Engineer: The target is a bacterial DUF4440 domain-containing protein: MDSPEAVLADEVRRLIEVVEQKRYSAMLASDVAALEDLLDDNLVYTHSFGERDDKAGYLEKVANRFFVYHEIHHSSERIIVRERCAIVAGTMRAKATVGTAIREINNSCMAVWGKSGNQWRLLAYQPTPLAG

The starting nanobody, numbered sequentially along its chain, is: QVQLVETGGGLVQPGGSLRLSCTASGFDFSEEPMTWYRQAPGKQRELVAVILSSPGKTNYTDSVRGRFTISRDNTKNMVYLQMNSLKPEDTAVYYCNVYGSDSWGQGTQVTVSS

Structure prediction before any mutation:
């Protein structure tokens, strides 16, 4: 018999899977407006080699097409729910043009989502390249 | 801006029934899971029941399962708790809330005593 806590946690996990998919779809489409709605104003976005952007810096790179994703495959292997915070541990593989170079991306990643008002927004992203 | 107003509490005999009502505002009610909590004297607030937004799935803590029913009316922004077969251990202040909110109403007292 499930508990009411378990039902709530499952619902939040479902919602987080939805916003994760929306974020990756927006990245694939270079959709700045969608990303603006999905990213928290206090975003800390870490890239594969450790460089960090705030929300404005990330969106500027998307708008200028500094990052152009050609395919993205992602999974959410574990989602930890705490009140207004959710932590996603997952993987992300992608093919992208970064600046002028084609990159193969294969990362484990951690994403932190926070509920602000009635919406879940990405607060933090931290990848770790899976180099053999 | 979340506001929650609970009504319907009172004094009732063991085995009796009460229906609690909660009026909610300050958020998109129809899109949010709603909850009932209770807090007995000297105890921590505990989650009693939940109702999801669509298709309105429900769940209950074991101590009330089969006796309590949570429901919602999205046209009135209201959530309800029908409490049947009440026991003295159900004595508590009952609160509704929306998931993720740390704003609380004043609650409504339910006292089950002979």
């Amino acid at each position: 018999m499930d508990s009411p806590e378990a039902v709530l946690a499952d619902e939040v996990r479902r919602l987080i899977e939805v916003v994760e998919q929306k974020r990756y779809s927006a990245m694939l489409a270079s959709d700045v407006a969608a990303l603006e709605d999905l990213l928290d104003d206090n975003l800390v976005y870490t890239h594969s080699f450790g460089e960090r952007d705030d929300k404005a810096g990330y969106l500027e790179k998307v708008a200028n097409r500094f990052f152009v994703y050609h395919e993205i495959h992602h999974s959410s292997e574990r989602i930890i729910v705490r009140e207004r915070c959710a932590i996603v541990a997952g993987t992300m593989r992608a093919k992208a043009t970064v600046g002028t170079a084609i990159r193969e991306i294969n990362n484990s990643c951690m994403a932190v989502w926070g509920k602000s008002g009635n919406q879940w927004r990405l607060l933090a992203y931290q990848p770790t390249p899976l180099a053999g | 801006q979340v506001q929650l107003v609970e009504t319907g509490g009172g004094l009732v005999q063991p085995g009796g029934s009460l229906r609690l009502s909660c009026t909610a505002s300050g958020f998109d009610f129809s899109e949010e899971p709603m909850t009932w909590y209770r807090q007995a004297p000297g105890k921590q607030r505990e989650l009693v029941a939940v109702i999801l937004s669509s298709p309105g799935k429900t769940n209950y803590t074991d101590s009330v399962r089969g006796r309590f029913t949570i429901s919602r009316d999205n046209t009135k922004n209201m959530v309800y708790l029908q409490m049947n077969s009440l026991k003295p251990e159900d004595t508590a202040v009952y609160y509704c809330n929306v998931y993720g909110s740390d704003s609380w109403g004043q609650g409504t007292q339910v006292t089950v005593s002979s």

Analyst: Every structure and binding outcome here is predicted; nothing has been measured.

Engineer: The first round puts threonine in place of the binder's Ser53, aspartate in place of Ser54 and proline in place of Tyr99. Neither CDR2 serine holds a steady contact, while Tyr99, in CDR3, lies against the target's Leu8 and Val12 and hydrogen-bonds to its Glu83 backbone. What happens?

Analyst: This is expected to be a stronger binder, and it becomes the baseline. Thr53 hydrogen-bonds to the target's Glu11, while Asp54 finds no lasting partner. Pro99 keeps the hydrophobic contacts and trades the Glu83 bond for a backbone bond to the target's Lys115. Either new bond might contribute, but no mutation can take sole credit.

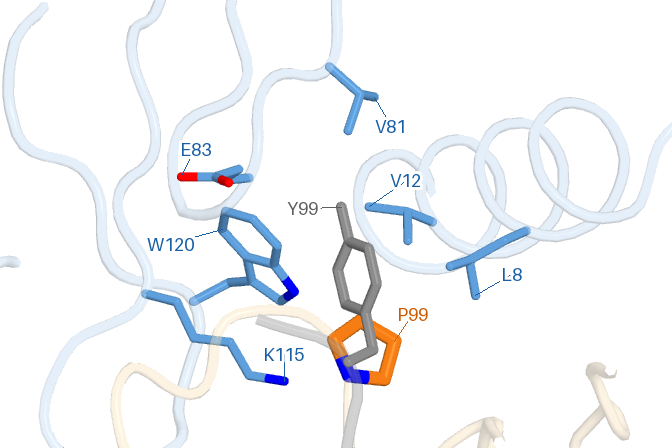
Proline in place of Tyr99 near Leu8, Val12, Glu83 and Lys115, with the old side chain gray, the new one orange and target residues blue. Dashes in these pictures mark polar contacts in a single prediction; the text follows the consensus of the predictions, so the two can differ.

Engineer: What about methionine in place of Leu52, which rests on the target's Val7 and Glu11?

Analyst: That is expected to hurt badly, and no reliable binding pose emerges. Methionine is also hydrophobic, so its longer, unbranched shape may be the problem.

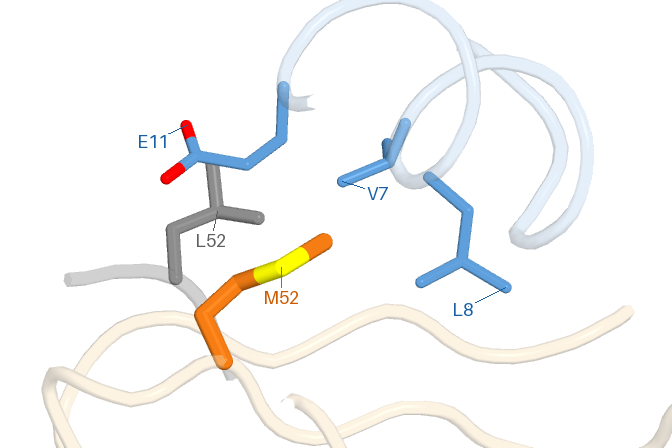
Methionine in place of Leu52, with the target's Val7, Leu8 and Glu11.

Engineer: And lysine in place of that same Leu52?

Analyst: A weaker binder is expected. Lys52 still touches Val7 and Glu11 but forms no salt bridge with the glutamate. Again, a long, flexible chain seems to fit poorly.

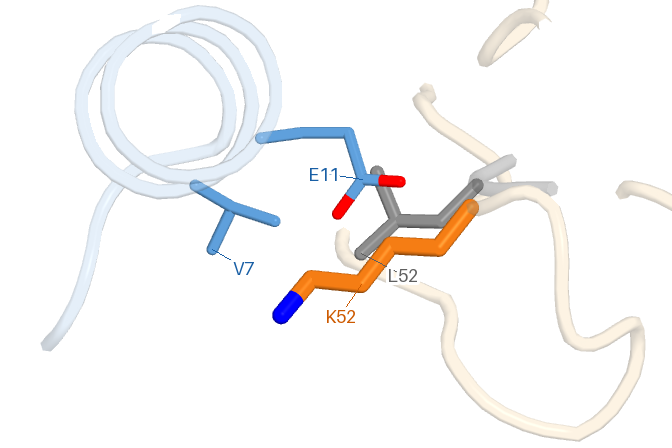
Lysine in place of Leu52, beside the target's Val7 and Glu11.

Engineer: Take glutamate in place of Leu52, aspartate in place of Glu32 and serine in place of Thr35. In CDR1, Glu32 forms a salt bridge with the target's Lys115, and Thr35 touches its Leu8.

Analyst: Together they are expected to hurt severely, leaving the complex without a credible pose. Glu52 might repel Glu11, and the shorter Asp32 might miss Lys115, but their effects can't be separated.

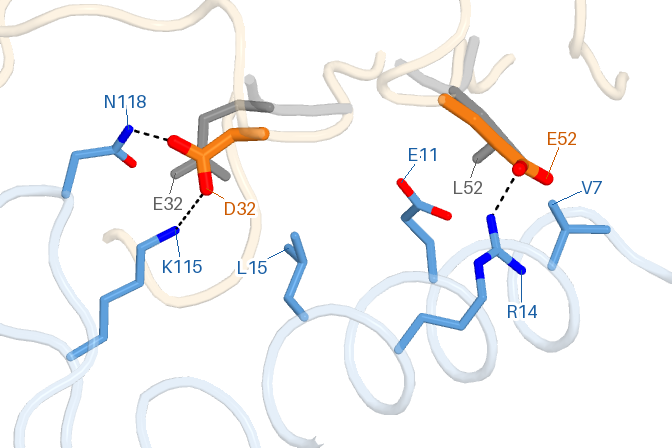
Glutamate in place of Leu52 and aspartate in place of Glu32, with target residues including Val7, Glu11 and Lys115.

Engineer: How does threonine in place of Leu52 fare?

Analyst: Predicted binding is about the same, so leucine stays. Thr52 keeps Glu11 and loses Val7, while the binder's Thr53 gains a hydrogen bond to the target's Arg14, perhaps compensating. The position appears to tolerate compact, branched side chains better than long ones.

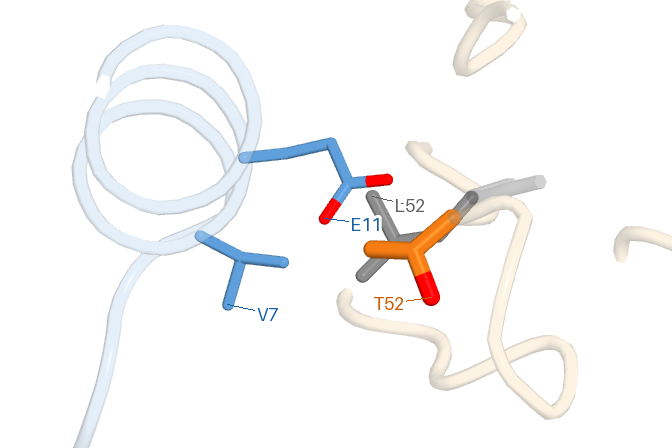
Threonine in place of Leu52, near the target's Val7 and Glu11.

Engineer: Consider tyrosine in place of Asp28, arginine in place of Pro99 and aspartate in place of Gly100. Asp28 has no steady contact, Pro99 meets Leu8, Val12 and Lys115, and Gly100 grazes the target's Glu83, Arg84 and Lys115.

Analyst: That is expected to be a much weaker binder, with no dependable pose. Arginine would bring charge onto a hydrophobic patch, a plausible cause, though the other mutations could matter too.

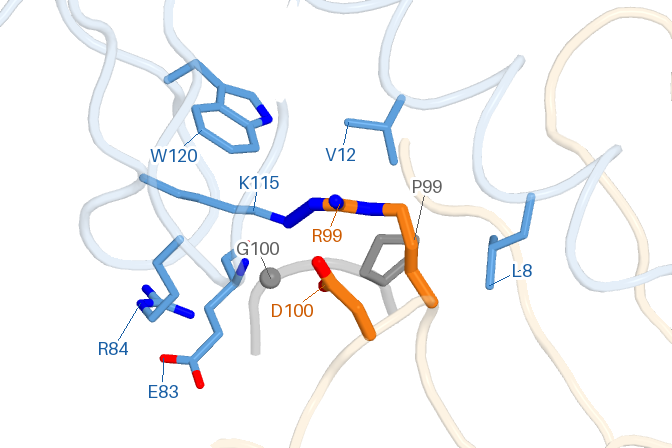
Arginine in place of Pro99 and aspartate in place of Gly100, with target residues including Leu8, Val12, Glu83 and Arg84.

Engineer: What does glutamine in place of Thr35 do, against the target's Leu8?

Analyst: It is expected to make little difference, and threonine is retained. Gln35 also touches Leu8, suggesting that either side chain's carbon atoms can supply this contact.

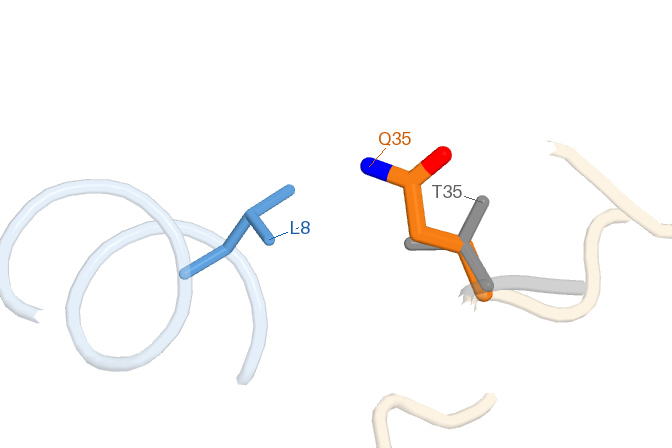
Glutamine in place of Thr35, beside the target's Leu8.

Engineer: Suppose we have tryptophan in place of Val50, valine in place of Pro99 and lysine in place of Gly100. Val50 sits against the target's helical Pro4, Val7 and Leu8, and the other two are as before.

Analyst: The combination is expected to hurt greatly, and its placement on the target becomes uncertain. Tryptophan may be too large for valine's space, but this round doesn't isolate it.

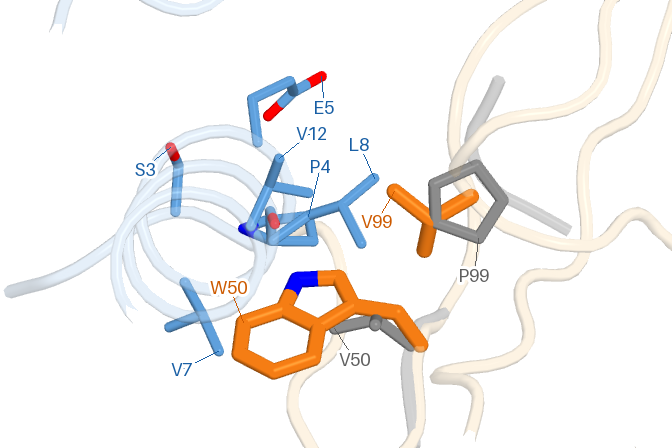
Tryptophan in place of Val50 and valine in place of Pro99, overlaid on the earlier design's pose near the target's Pro4, Val7, Leu8 and Val12.

Engineer: Within CDR1, what about aspartate in place of Gly26, tyrosine in place of Phe27 and phenylalanine in place of Pro33? Gly26 brushes the target's Asn118, Phe27 rests on it, and Pro33 contacts its Leu8, Glu11 and Leu15.

Analyst: This variant is expected to be a weaker binder. Asp26 has no steady contact, and Tyr27 only skims the target's Gly117 and Asn118. Phe33 adds Val12 and the binder's Glu32 reaches Asn118, but Thr35 and Val50 lose Leu8, and Thr53 loses its Glu11 bond. The larger ring may push its neighbors off the helix, though the cause isn't isolated.

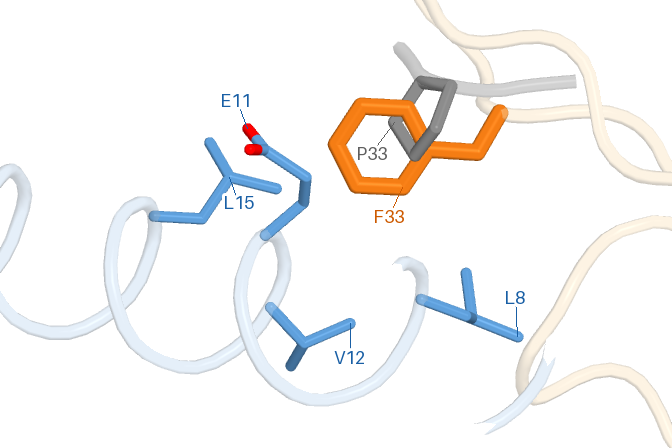
Phenylalanine in place of Pro33, with the target's Leu8, Glu11, Val12 and Leu15.

Engineer: Now take aspartate in place of Glu32, lysine in place of Pro33 and tyrosine in place of Asp102. Glu32 pairs with Lys115, Pro33 lies on the helix, and Asp102 forms a salt bridge with the target's Arg84.

Analyst: A far weaker binder is expected, with no convincing pose. Charge beside the target's leucines or a disrupted salt bridge could be responsible.

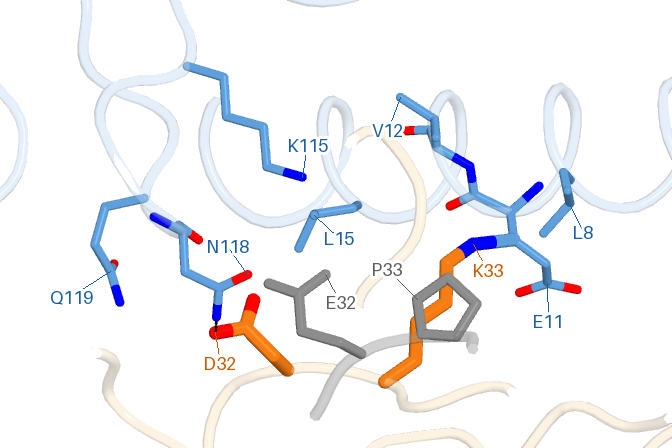
Lysine in place of Pro33 and aspartate in place of Glu32, with target residues including Leu8, Leu15 and Lys115.

Engineer: What about tyrosine in place of Glu32, serine in place of Thr53 and tyrosine in place of Pro99? The outgoing residues bond to Lys115, Glu11 and Lys115, respectively.

Analyst: These are expected to hurt heavily, and the pose can't be trusted. Ser53 and Tyr99 were both in the starting design, so suspicion falls on losing the Glu32 salt bridge, though that mutation never appears alone.

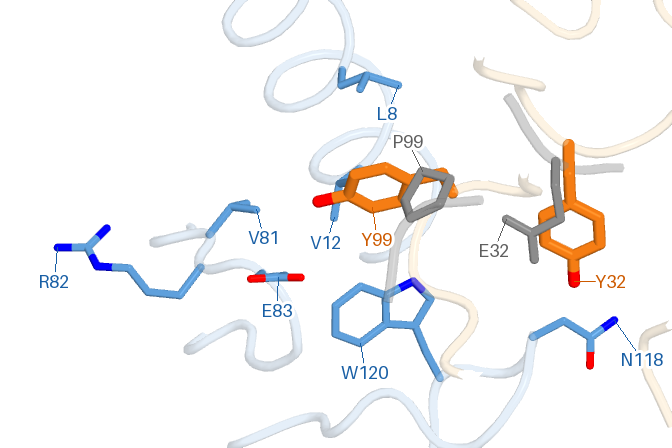
Tyrosines in place of Pro99 and Glu32, with target residues including Leu8, Val12, Glu83 and Asn118.

Engineer: And glycine in place of Ser101, a CDR3 residue with no steady target contact?

Analyst: It is expected to help, and joins the baseline. Gly101 only grazes Asn118, but the binder's Val2 now meets the target's Gly117, and its Val98 meets Asn118. Glycine's flexibility may let the loop settle closer.

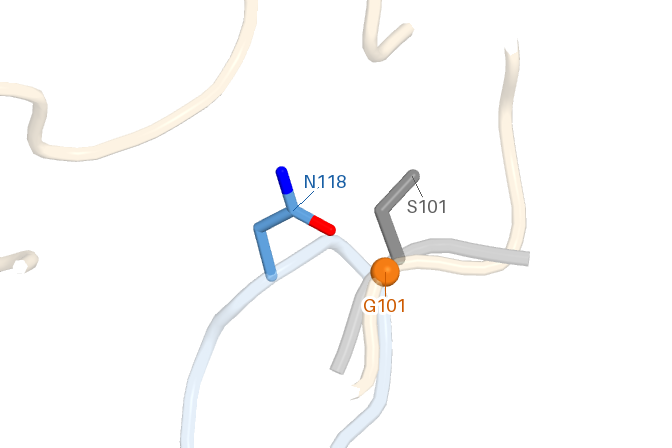
Glycine in place of Ser101, near the target's Asn118.

Engineer: What comes of tyrosine in place of Gly100, which lightly touches Glu83, Arg84 and Lys115?

Analyst: Expected binding is essentially unchanged, so glycine remains. Tyr100 lies against the target's Val12, Val81, Glu83 and Arg84. There seems to be room for a ring, but the contacts don't explain why it brings no gain.

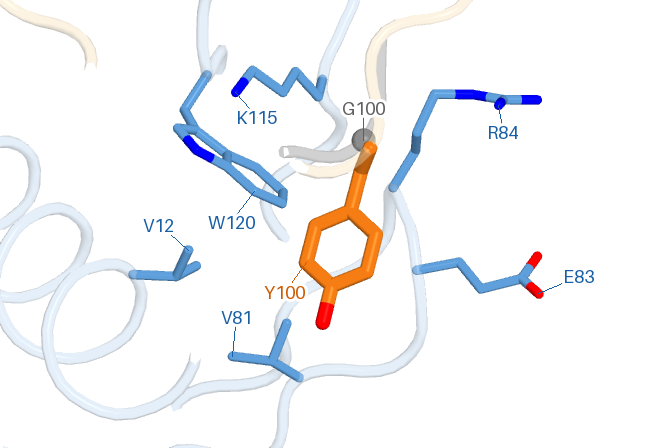
Tyrosine in place of Gly100, with target residues including Val12, Val81, Glu83 and Arg84.

Engineer: How about histidine in place of Asn59, which touches the target's Pro4 and Val7 and hydrogen-bonds to its Asp2 backbone?

Analyst: That is expected to hurt. His59 keeps Pro4 and Val7 but loses the hydrogen bond, probably because its ring can't match the geometry of asparagine's amide.

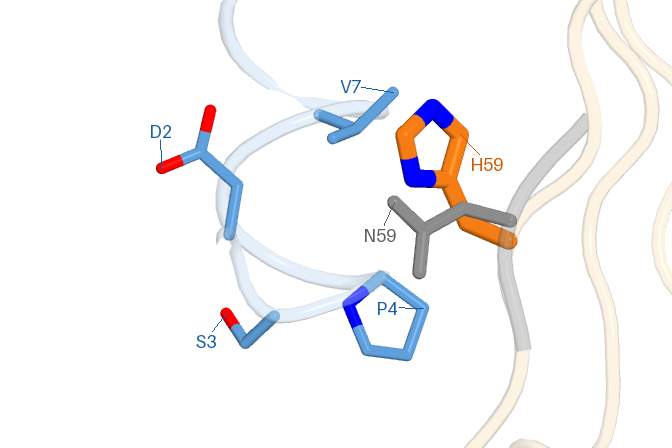
Histidine in place of Asn59, with the target's Asp2, Ser3, Pro4 and Val7.

Engineer: And leucine in place of Asp102, which in this baseline leans on Arg84 without a salt bridge?

Analyst: A stronger binder is expected, and the mutation is kept. Leu102 also lies against Arg84, and the binder's Gly100 gains a backbone hydrogen bond to that arginine, although the Val2 and Val98 contacts disappear. Leucine may suit the hydrocarbon stretch of arginine's side chain.

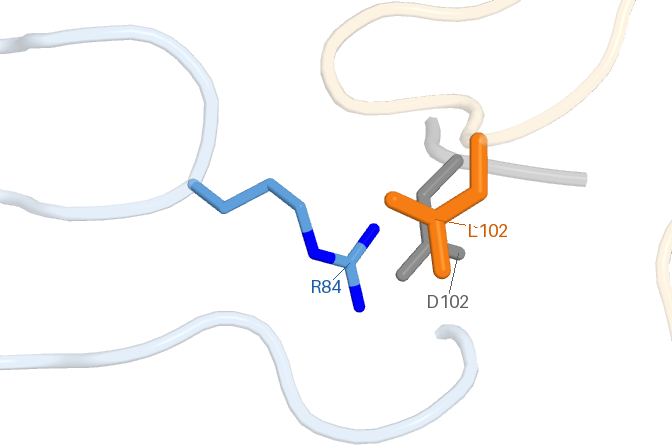
Leucine in place of Asp102, beside the target's Arg84.

Engineer: Which design is best overall?

Analyst: The one carrying Thr53, Asp54, Pro99, Gly101 and Leu102. It is expected to be a much stronger binder than the start, though its modelled interface is only moderately confident. Its sequence is: QVQLVETGGGLVQPGGSLRLSCTASGFDFSEEPMTWYRQAPGKQRELVAVILTDPGKTNYTDSVRGRFTISRDNTKNMVYLQMNSLKPEDTAVYYCNVPGGLSWGQGTQVTVSS

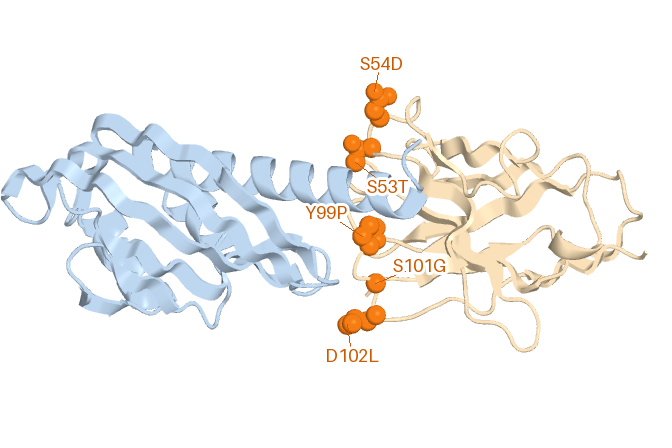
The whole final complex, with the target pale blue, the binder pale orange and side chains that differ from the start as orange spheres.

Engineer: What does this target want from a binder?

Analyst: The predictions favor compact side chains against the target helix bearing Pro4, Val7, Leu8 and Val12: the binder's Pro33, Thr35, Val50, Leu52 and Pro99, supported by framework Leu47. Polar partners surround that patch, with the binder's Glu32 pairing with Lys115, Thr53 bonding to Glu11 and Arg14, and Asn59 reaching the Asp2 backbone. In CDR3, they favor glycine at 101 and leucine at 102, against the target's Arg84.

They disfavor long side chains at binder position 52 and histidine at 59. Bulk at 33 or 50, positive charge at 33 or 99, and replacing Glu32 also look risky, though that evidence comes only from combined mutations.